The target was an ArsR/SmtB family metalloregulator transcription factor from Nitrincola. The site spanned a helical surface, the strands beside it and the C-terminal tail.

Target sequence: MDAVVFFKCLSDSTRLRIINLLQQRGELCVCELMTALQESQPKVSRHLAQLRNCGLLKDQRRGQWVYYRINPALPAWTADVLNASCQGESQQLASDQQNLLNQQSTDPCGQPDTL

The starting design was a helical minibinder of 94 residues: NIDEKVAEKVVKLTKETLKEEGKETKEALEDIEFMGKNLDSFIKTGDKKYLRLIKQRMFVLMGDDLELFKKVLELMKQSPKFKKFAEYVEEYLN

The two are predicted to dock like this:
Amino acid sequence: MDAVVFFKCLSDSTRLRIINLLQQRGELCVCELMTALQESQPKVSRHLAQLRNCGLLKDQRRGQWVYYRINPALPAWTADVLNASCQGESQQLASDQQNLLNQQSTDPCGQPDTL
Amino acid sequence: NIDEKVAEKVVKLTKETLKEEGKETKEALEDIEFMGKNLDSFIKTGDKKYLRLIKQRMFVLMGDDLELFKKVLELMKQSPKFKKFAEYVEEYLN
């Protein structure tokens, strides 16, 4: 992966928060990301598509749901950058993770749709 | 039956659009098939759990393609069973 492409893809506050959350948690679904980020599904899904298209994320199907993770095929040099990002953004990351802890749900991606 | 015709049109439009854009990957075809099965299951059962699964895959397939998303929602509005769902999702897109 070209380093300029990698950094351009991370040059957005929401995309950076998504990547940092996935670096810490491994795998998250869209509803967990919505909860952590306090953002709407259209905004989260648009950023996820951008991260997937640039090669930073892979989507995985697990049961009936789609989950996201950092692309395991990324070059090894990116691991140090992502670790530094988590450390440099530790306050925002802790706040985002606290939002997930505050949610009391046994199946966060199975949350009821009000329809 | 109109609900079934709309479901078929939604699947066809999504597949054709992704094919024209060069986005018809194996994963996209699997997501389209899954969406189609859940459209049919909702028609047969009325169970809202299928609407949640449909919604998730719509955002996976077309979350970065607002033009396609709106065309799909306009098709769904032609079905009495999908109209309220389509209006709800459309509000989210804003």
């Amino acid at each position: 992966m070209d380093a300029v492409v990698f950094f351009k893809c991370l040059s957005d506050s929401t995309r950076l928060r998504i990547i940092n959350l996935l670096q810490q948690r491994g795998e998250l679904c869209v509803c967990e990301l919505m909860t952590a980020l306090q953002e709407s599904q259209p905004k989260v899904s648009r950023h996820l598509a951008q991260l997937r298209n640039c090669g930073l994320l892979k989507d995985q199907r697990r049961g009936q749901w789609v989950y996201y993770r950092i692309n395991p095929a990324l070059p090894a040099w990116t691991a140090d950058v992502l670790n530094a990002s988590c450390q440099g953004e530790s306050q925002q990351l802790a706040s985002d993770q606290q939002n997930l802890l505050n949610q009391q749900s046994t199946d966060p991606c199975g949350q009821p749709d009000t329809l | 039956n109109i609900d079934e015709k709309v479901a078929e049109k939604v699947v066809k439009l999504t597949k054709e659009t992704l094919k024209e854009e060069g986005k018809e990957t194996k994963e996209a075809l699997e997501d389209i098939e899954f969406m189609g099965k859940n459209l049919d299951s909702f028609i047969k059962t009325g169970d809202k759990k299928y609407l949640r699964l449909i919604k998730q895959r719509m955002f996976v397939l077309m979350g970065d393609d607002l033009e396609l998303f709106k065309k799909v929602l306009e098709l769904m509005k032609q079905s009495p069973k999908f109209k309220k769902f389509a209006e709800y999702v459309e509000e989210y897109l804003n």

Nothing was measured in a lab: every structure was computed, and each effect was judged from the predicted interface. Each variant was built from and compared with the parent sequence, meaning the best design up to that point.

## Variant 1

The swaps were R57→Q and V60→I in the binder's helix 3, and K84→H in helix 5. R57 had hydrogen-bonded to the backbone of target Q64 while sitting near the like charge of target R61. Both R57 and V60 had touched target V66, and K84 had no steady contact.

The combination was predicted to be harmful. The binder could no longer be placed reliably, so the cause could not be traced.

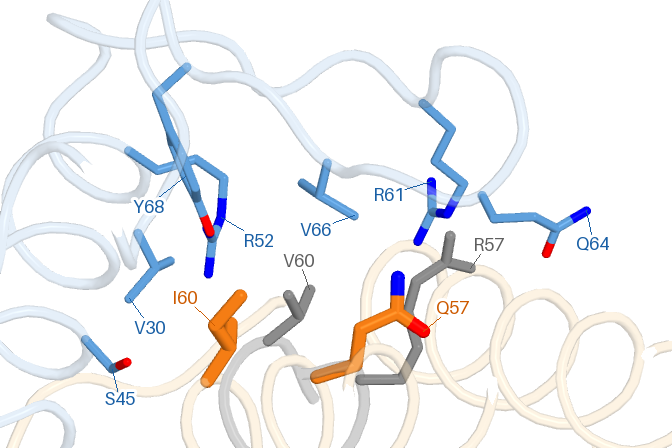
V60→I and R57→Q near target R61, Q64 and V66, with old side chains gray, new ones orange and target residues blue. These views use one predicted model apiece and draw its polar contacts as dashes; the text counts only contacts that most of the models share.

## Variant 2

G63→Y changed a binder loop residue that had only grazed target R46.

This variant was expected to be a weaker binder, and no dependable arrangement of the complex emerged. The loop may have needed glycine's backbone freedom or lacked room for a ring.

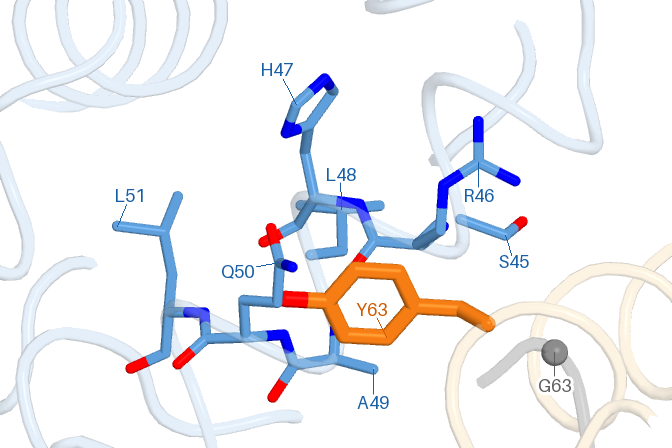
G63→Y, laid onto the earlier design's pose, near target R46, A49 and Q50.

## Variant 3

D31→K in helix 2 came with R52→V and Q56→N in helix 3. D31 had formed a salt bridge with target R61, binder R52 had rested on target P112 and D113, and Q56 had lain against target W65 and V66.

Together, the swaps were predicted to be harmful, and the binder's placement became uncertain. Reversing a charge beside an arginine and shortening two contacting side chains were both plausible causes.

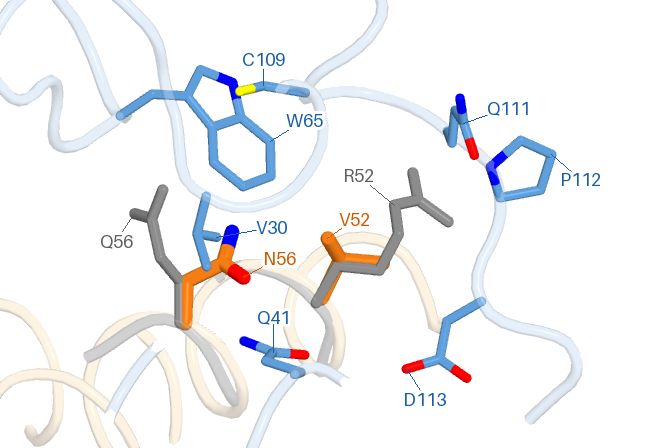
R52→V and Q56→N, laid onto the earlier design's pose, near target W65, P112 and D113.

## Variant 4

L53→I altered a helix 3 residue that had leaned on target Q64 and W65.

The swap was predicted to be harmless but offered no gain, and it was not kept. Isoleucine touched the same residues, probably because it matches leucine in size and hydrophobicity.

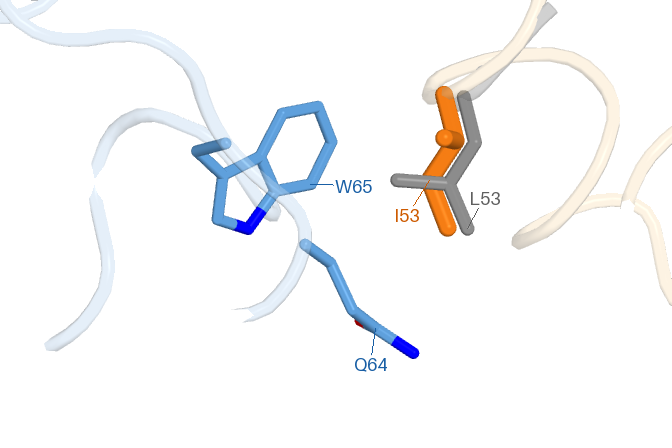
L53→I beside target Q64 and W65.

## Variant 5

R52→K replaced the binder arginine lying against P112 and D113 of the target's tail.

Predicted binding was about the same, and the parent sequence kept its arginine. Lysine touched target W65, G110, Q111 and P112 and hydrogen-bonded to the G110 backbone. Either long, positive side chain seemed able to serve here.

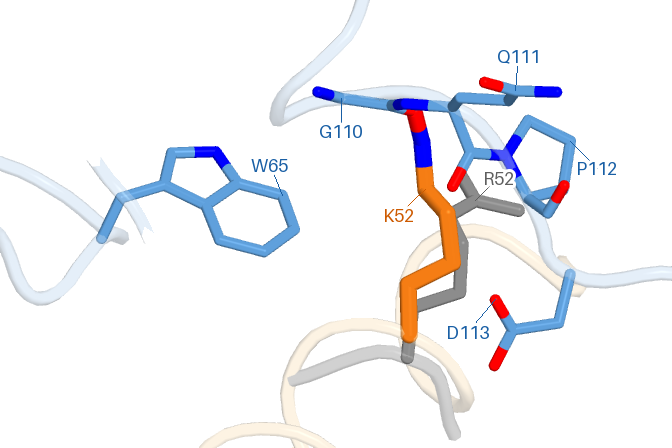
R52→K among target W65, G110, P112 and D113.

## Variant 6

This variant combined E27→L in helix 2 with R57→Y and F59→M in helix 3. E27 had touched target R61, R57 had contacted target Q64 and V66, and F59 had covered target Q41, P42 and S45.

The expected result was a weaker binder. With no trustworthy placement on the target, the contacts could not show which swap mattered.

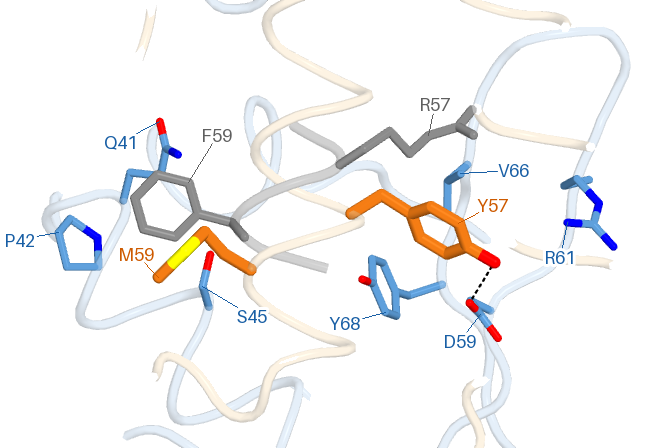
R57→Y and F59→M near target P42, S45, R61 and V66.

## Variant 7

N38→D put a negative charge at a helix 2 position that had made no steady target contact.

The swap was predicted to be helpful and entered the parent sequence. D38 formed a salt bridge with target R61, and the binder shifted. Binder D31 traded its bridge to target R61 for one to target R52, which binder E27 now touched too. Binder R57 no longer sat near target R61. The added acid probably helped by giving each of these target arginines its own partner.

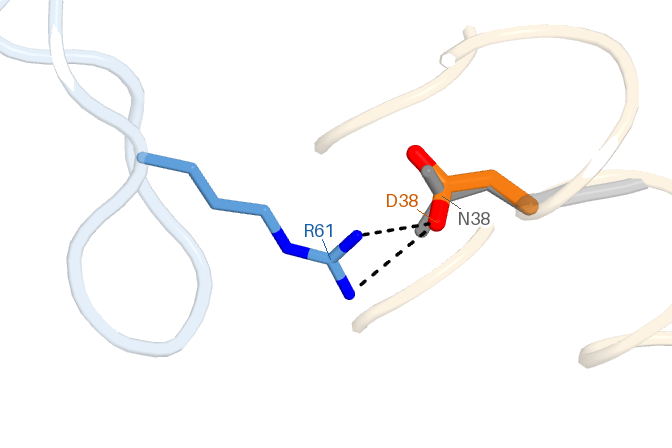
N38→D beside target R61, with the old binder laid onto the new pose.

## Variant 8

A28→K in helix 2 accompanied K55→M and Q56→H in helix 3. A28 had no steady contact, and K55 had hydrogen-bonded to target Q41. Q56 had touched target V30 and W65 and hydrogen-bonded to the backbone of target Q64 and V66.

The variant was expected to be a far stronger binder, and all three swaps were carried forward. The binder shifted again. H56 settled among target V30, S45, L48, V66 and Y68, hydrogen-bonding to S45 and Y68. M55 lay against target Q41 and P42, while K28 hydrogen-bonded to target N53 despite the nearby positive charge of target R52.

Histidine offers a flat ring with polar nitrogens, which plausibly suited a pocket of hydrophobic side chains and hydroxyl groups. No swap was tested alone, however, so the gain belonged to the set.

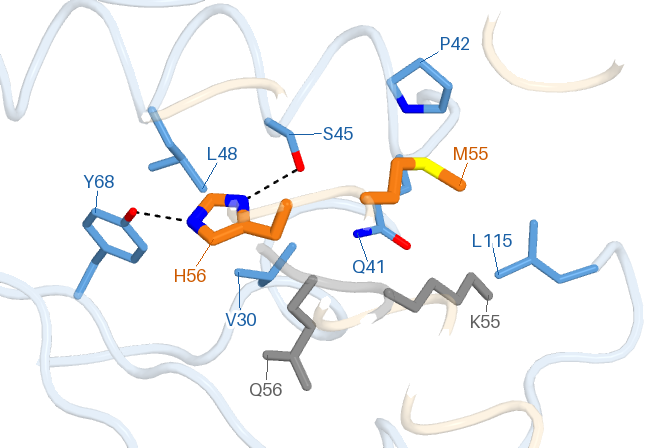
Q56→H and K55→M among target V30, Q41, P42, S45, L48 and Y68.

## Variant 9

D38→F, K49→I and Y92→F fell in helices 2, 3 and 5. D38 had paired with target R61, and K49 with target D107 while also touching target Q64 and G110. Y92 had rested on target S40, P42 and K43.

The set was predicted to be very harmful. F38 moved to target Q64 and I49 to target W65, while F92 kept most of the tyrosine's contacts. Losing both salt bridges was the likeliest explanation.

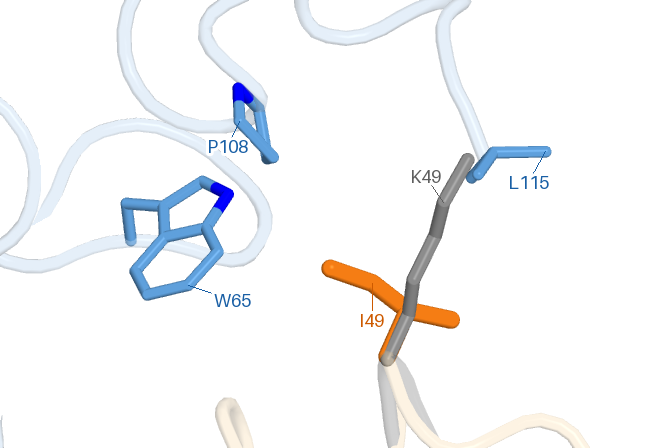
K49→I near target W65, P108 and L115, with the old binder laid onto the new pose.

## Variant 10

Here the swaps were D31→Q, F59→T and Y92→P. D31 had bridged to target R52, F59 had covered target P42, S45 and R46, and Y92 had also met the patch around P42.

A much weaker binder was expected, and it found no reliable position. Any swap could have contributed, since together they removed a charge and two aromatic rings and put proline into a helix.

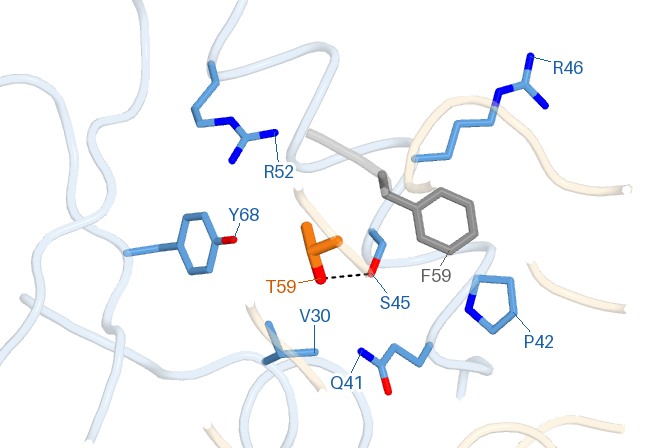
F59→T near target P42, S45 and R46.

## Variant 11

D31→Y alone replaced the aspartate paired with target R52.

It was predicted to be strongly harmful. Y31 hydrogen-bonded to target D59, but the salt bridge disappeared, as did the contacts of binder E27 with target R52 and binder K28 with target N53. A bulky, neutral ring apparently could not hold this stretch of helix 2 in place.

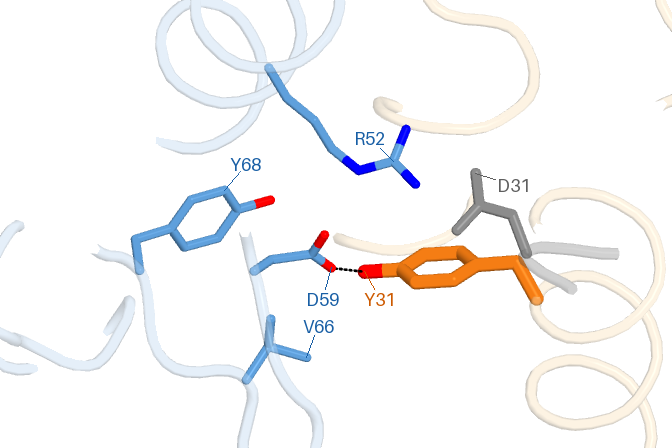
D31→Y near target R52 and D59.

## Variant 12

K28→E, K49→Y and L53→M were made together. K28 had hydrogen-bonded to target N53, K49 had bridged to target D107, and L53 had touched target R61 and Q64.

This was expected to be a weaker binder than the parent sequence. E28 found no steady partner, although its charge might have attracted target R52. Y49 hydrogen-bonded to the backbone of target Q64 and W65, and M53 moved to target V66. These contacts may not have repaid the loss of the lysines' interactions.

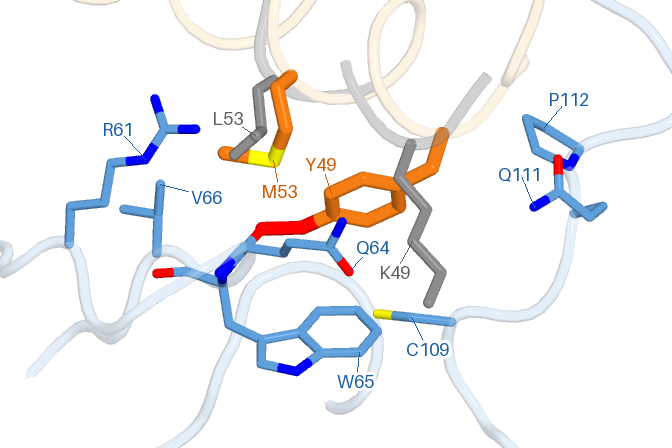
K49→Y and L53→M near target R61, Q64, W65 and V66.

## Variant 13

L51→D changed a helix 3 leucine that had rested against L115, the target's last residue.

The predicted effect was very harmful. D51 made no steady contact, binder K48 lost interactions with target P112 and L115, and binder D47 lost its hydrogen bond to target Q64. The tail probably needed a hydrophobic surface here, though the charge may also have disturbed the binder's own packing.

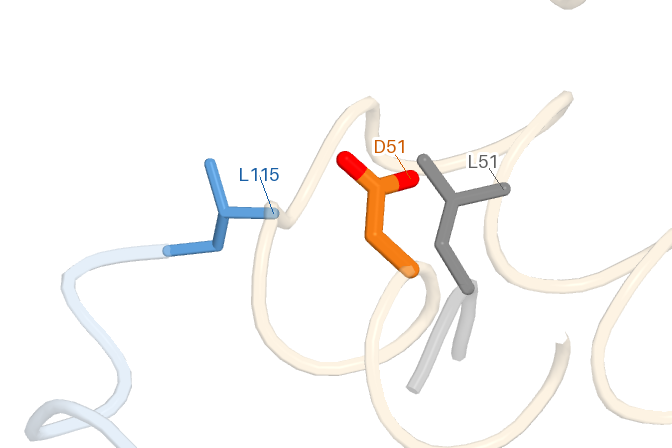
L51→D beside target L115.

## Variant 14

L53→F enlarged the side chain lying against target R61 and Q64.

The variant was expected to be a far weaker binder. F53 kept those contacts and added target W65 and V66, but binder D47, K48 and K49 lost their links to target Q64, P112 and D107, respectively. The ring seemed to gain its own contacts at its neighbours' expense, whereas the leucine-sized isoleucine had been tolerated in the starting design.

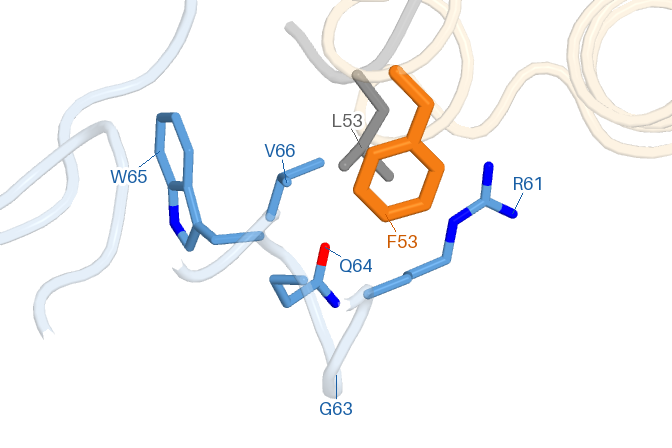
L53→F among target R61, Q64, W65 and V66.

## Variant 15

D31→L was joined by L53→E and F59→Y. D31 had paired with target R52, L53 had touched target R61 and Q64, and F59 had lain over target P42, S45 and R46.

These swaps were predicted to be highly harmful. Y59 preserved the ring's contacts, but L31 and E53 only brushed the target. That pointed toward the lost salt bridge and leucine packing, without separating them or clearing the tyrosine.

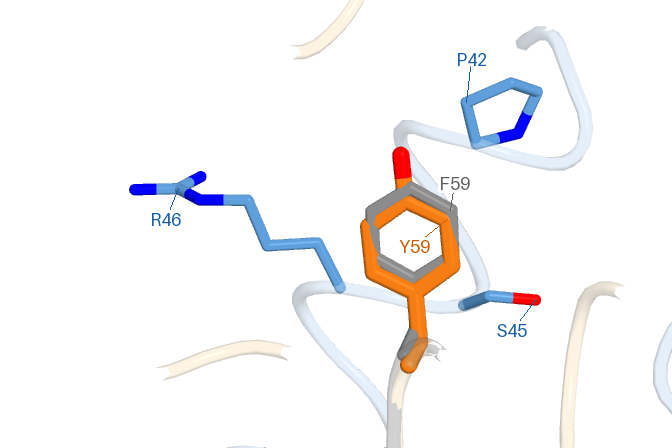
F59→Y against target P42, S45 and R46.

## Variant 16

D31→E lengthened the acid paired with target R52 by one methylene group.

A much weaker binder was expected. E31 kept the salt bridge but came near the negative charge of target D59, while binder E27 lost target R52 and binder K28 lost target N53. As with tyrosine and leucine here, the neighbouring contacts suffered, suggesting that aspartate's short reach mattered along with its charge.

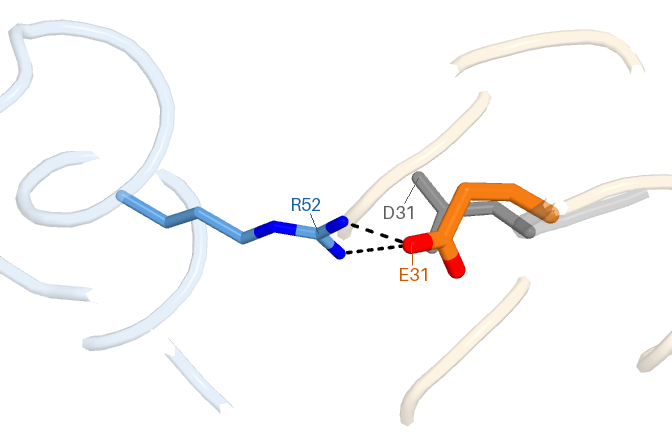
D31→E beside target R52.

## Variant 17

Y50→N and F59→L in helix 3 came with Y88→K in helix 5. Y50 had only skimmed target R61 and Q64, F59 had covered target P42, S45 and R46, and Y88 had touched target P42, T114 and L115.

The combination was predicted to be severely harmful. L59 no longer reached target R46, K88 kept only target L115, and N50 remained marginal. Thinner aromatic packing around target P42 was a likely cause, though no single swap could be blamed.

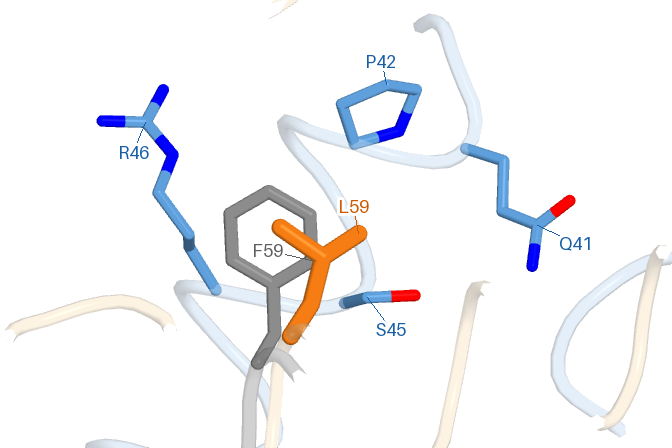
F59→L near target Q41, P42, S45 and R46.

## The final design

The best design was variant 8, carrying A28→K, N38→D, K55→M and Q56→H. It was expected to be a far stronger binder than the starting design, and its interface was predicted with confidence.

Final sequence: NIDEKVAEKVVKLTKETLKEEGKETKEKLEDIEFMGKDLDSFIKTGDKKYLRLIMHRMFVLMGDDLELFKKVLELMKQSPKFKKFAEYVEEYLN

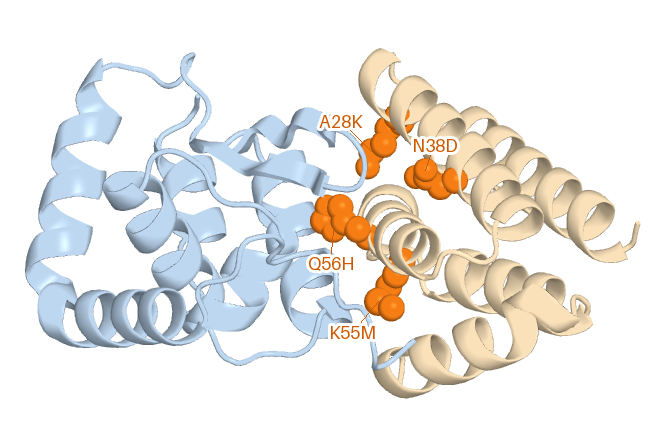
The final complex, with the target pale blue, the binder pale orange and side chains that differ from the start as orange spheres.

Along binder helix 2, the predictions favored precisely placed acids: D38 facing target R61 and the short D31 facing target R52. In helix 3, they favored H56 in the partly polar pocket by target S45 and Y68, with hydrophobic M55 beside it, although both were tested only together with K28.

Aromatic F59, Y88 and Y92 surrounded target P42, but support for them also came from combined swaps. The target's tail was held by the binder's hydrophobic L51 and positive K48, K49 and R52, while binder position 53 appeared to suit a leucine-sized hydrophobic side chain.

The predictions argued against a longer or neutral residue at binder position 31, an acid at 51, and an aromatic ring at 53 or, in the starting design, at 63. They also disfavored swaps that added local contacts while neighbouring salt bridges and hydrogen bonds came apart.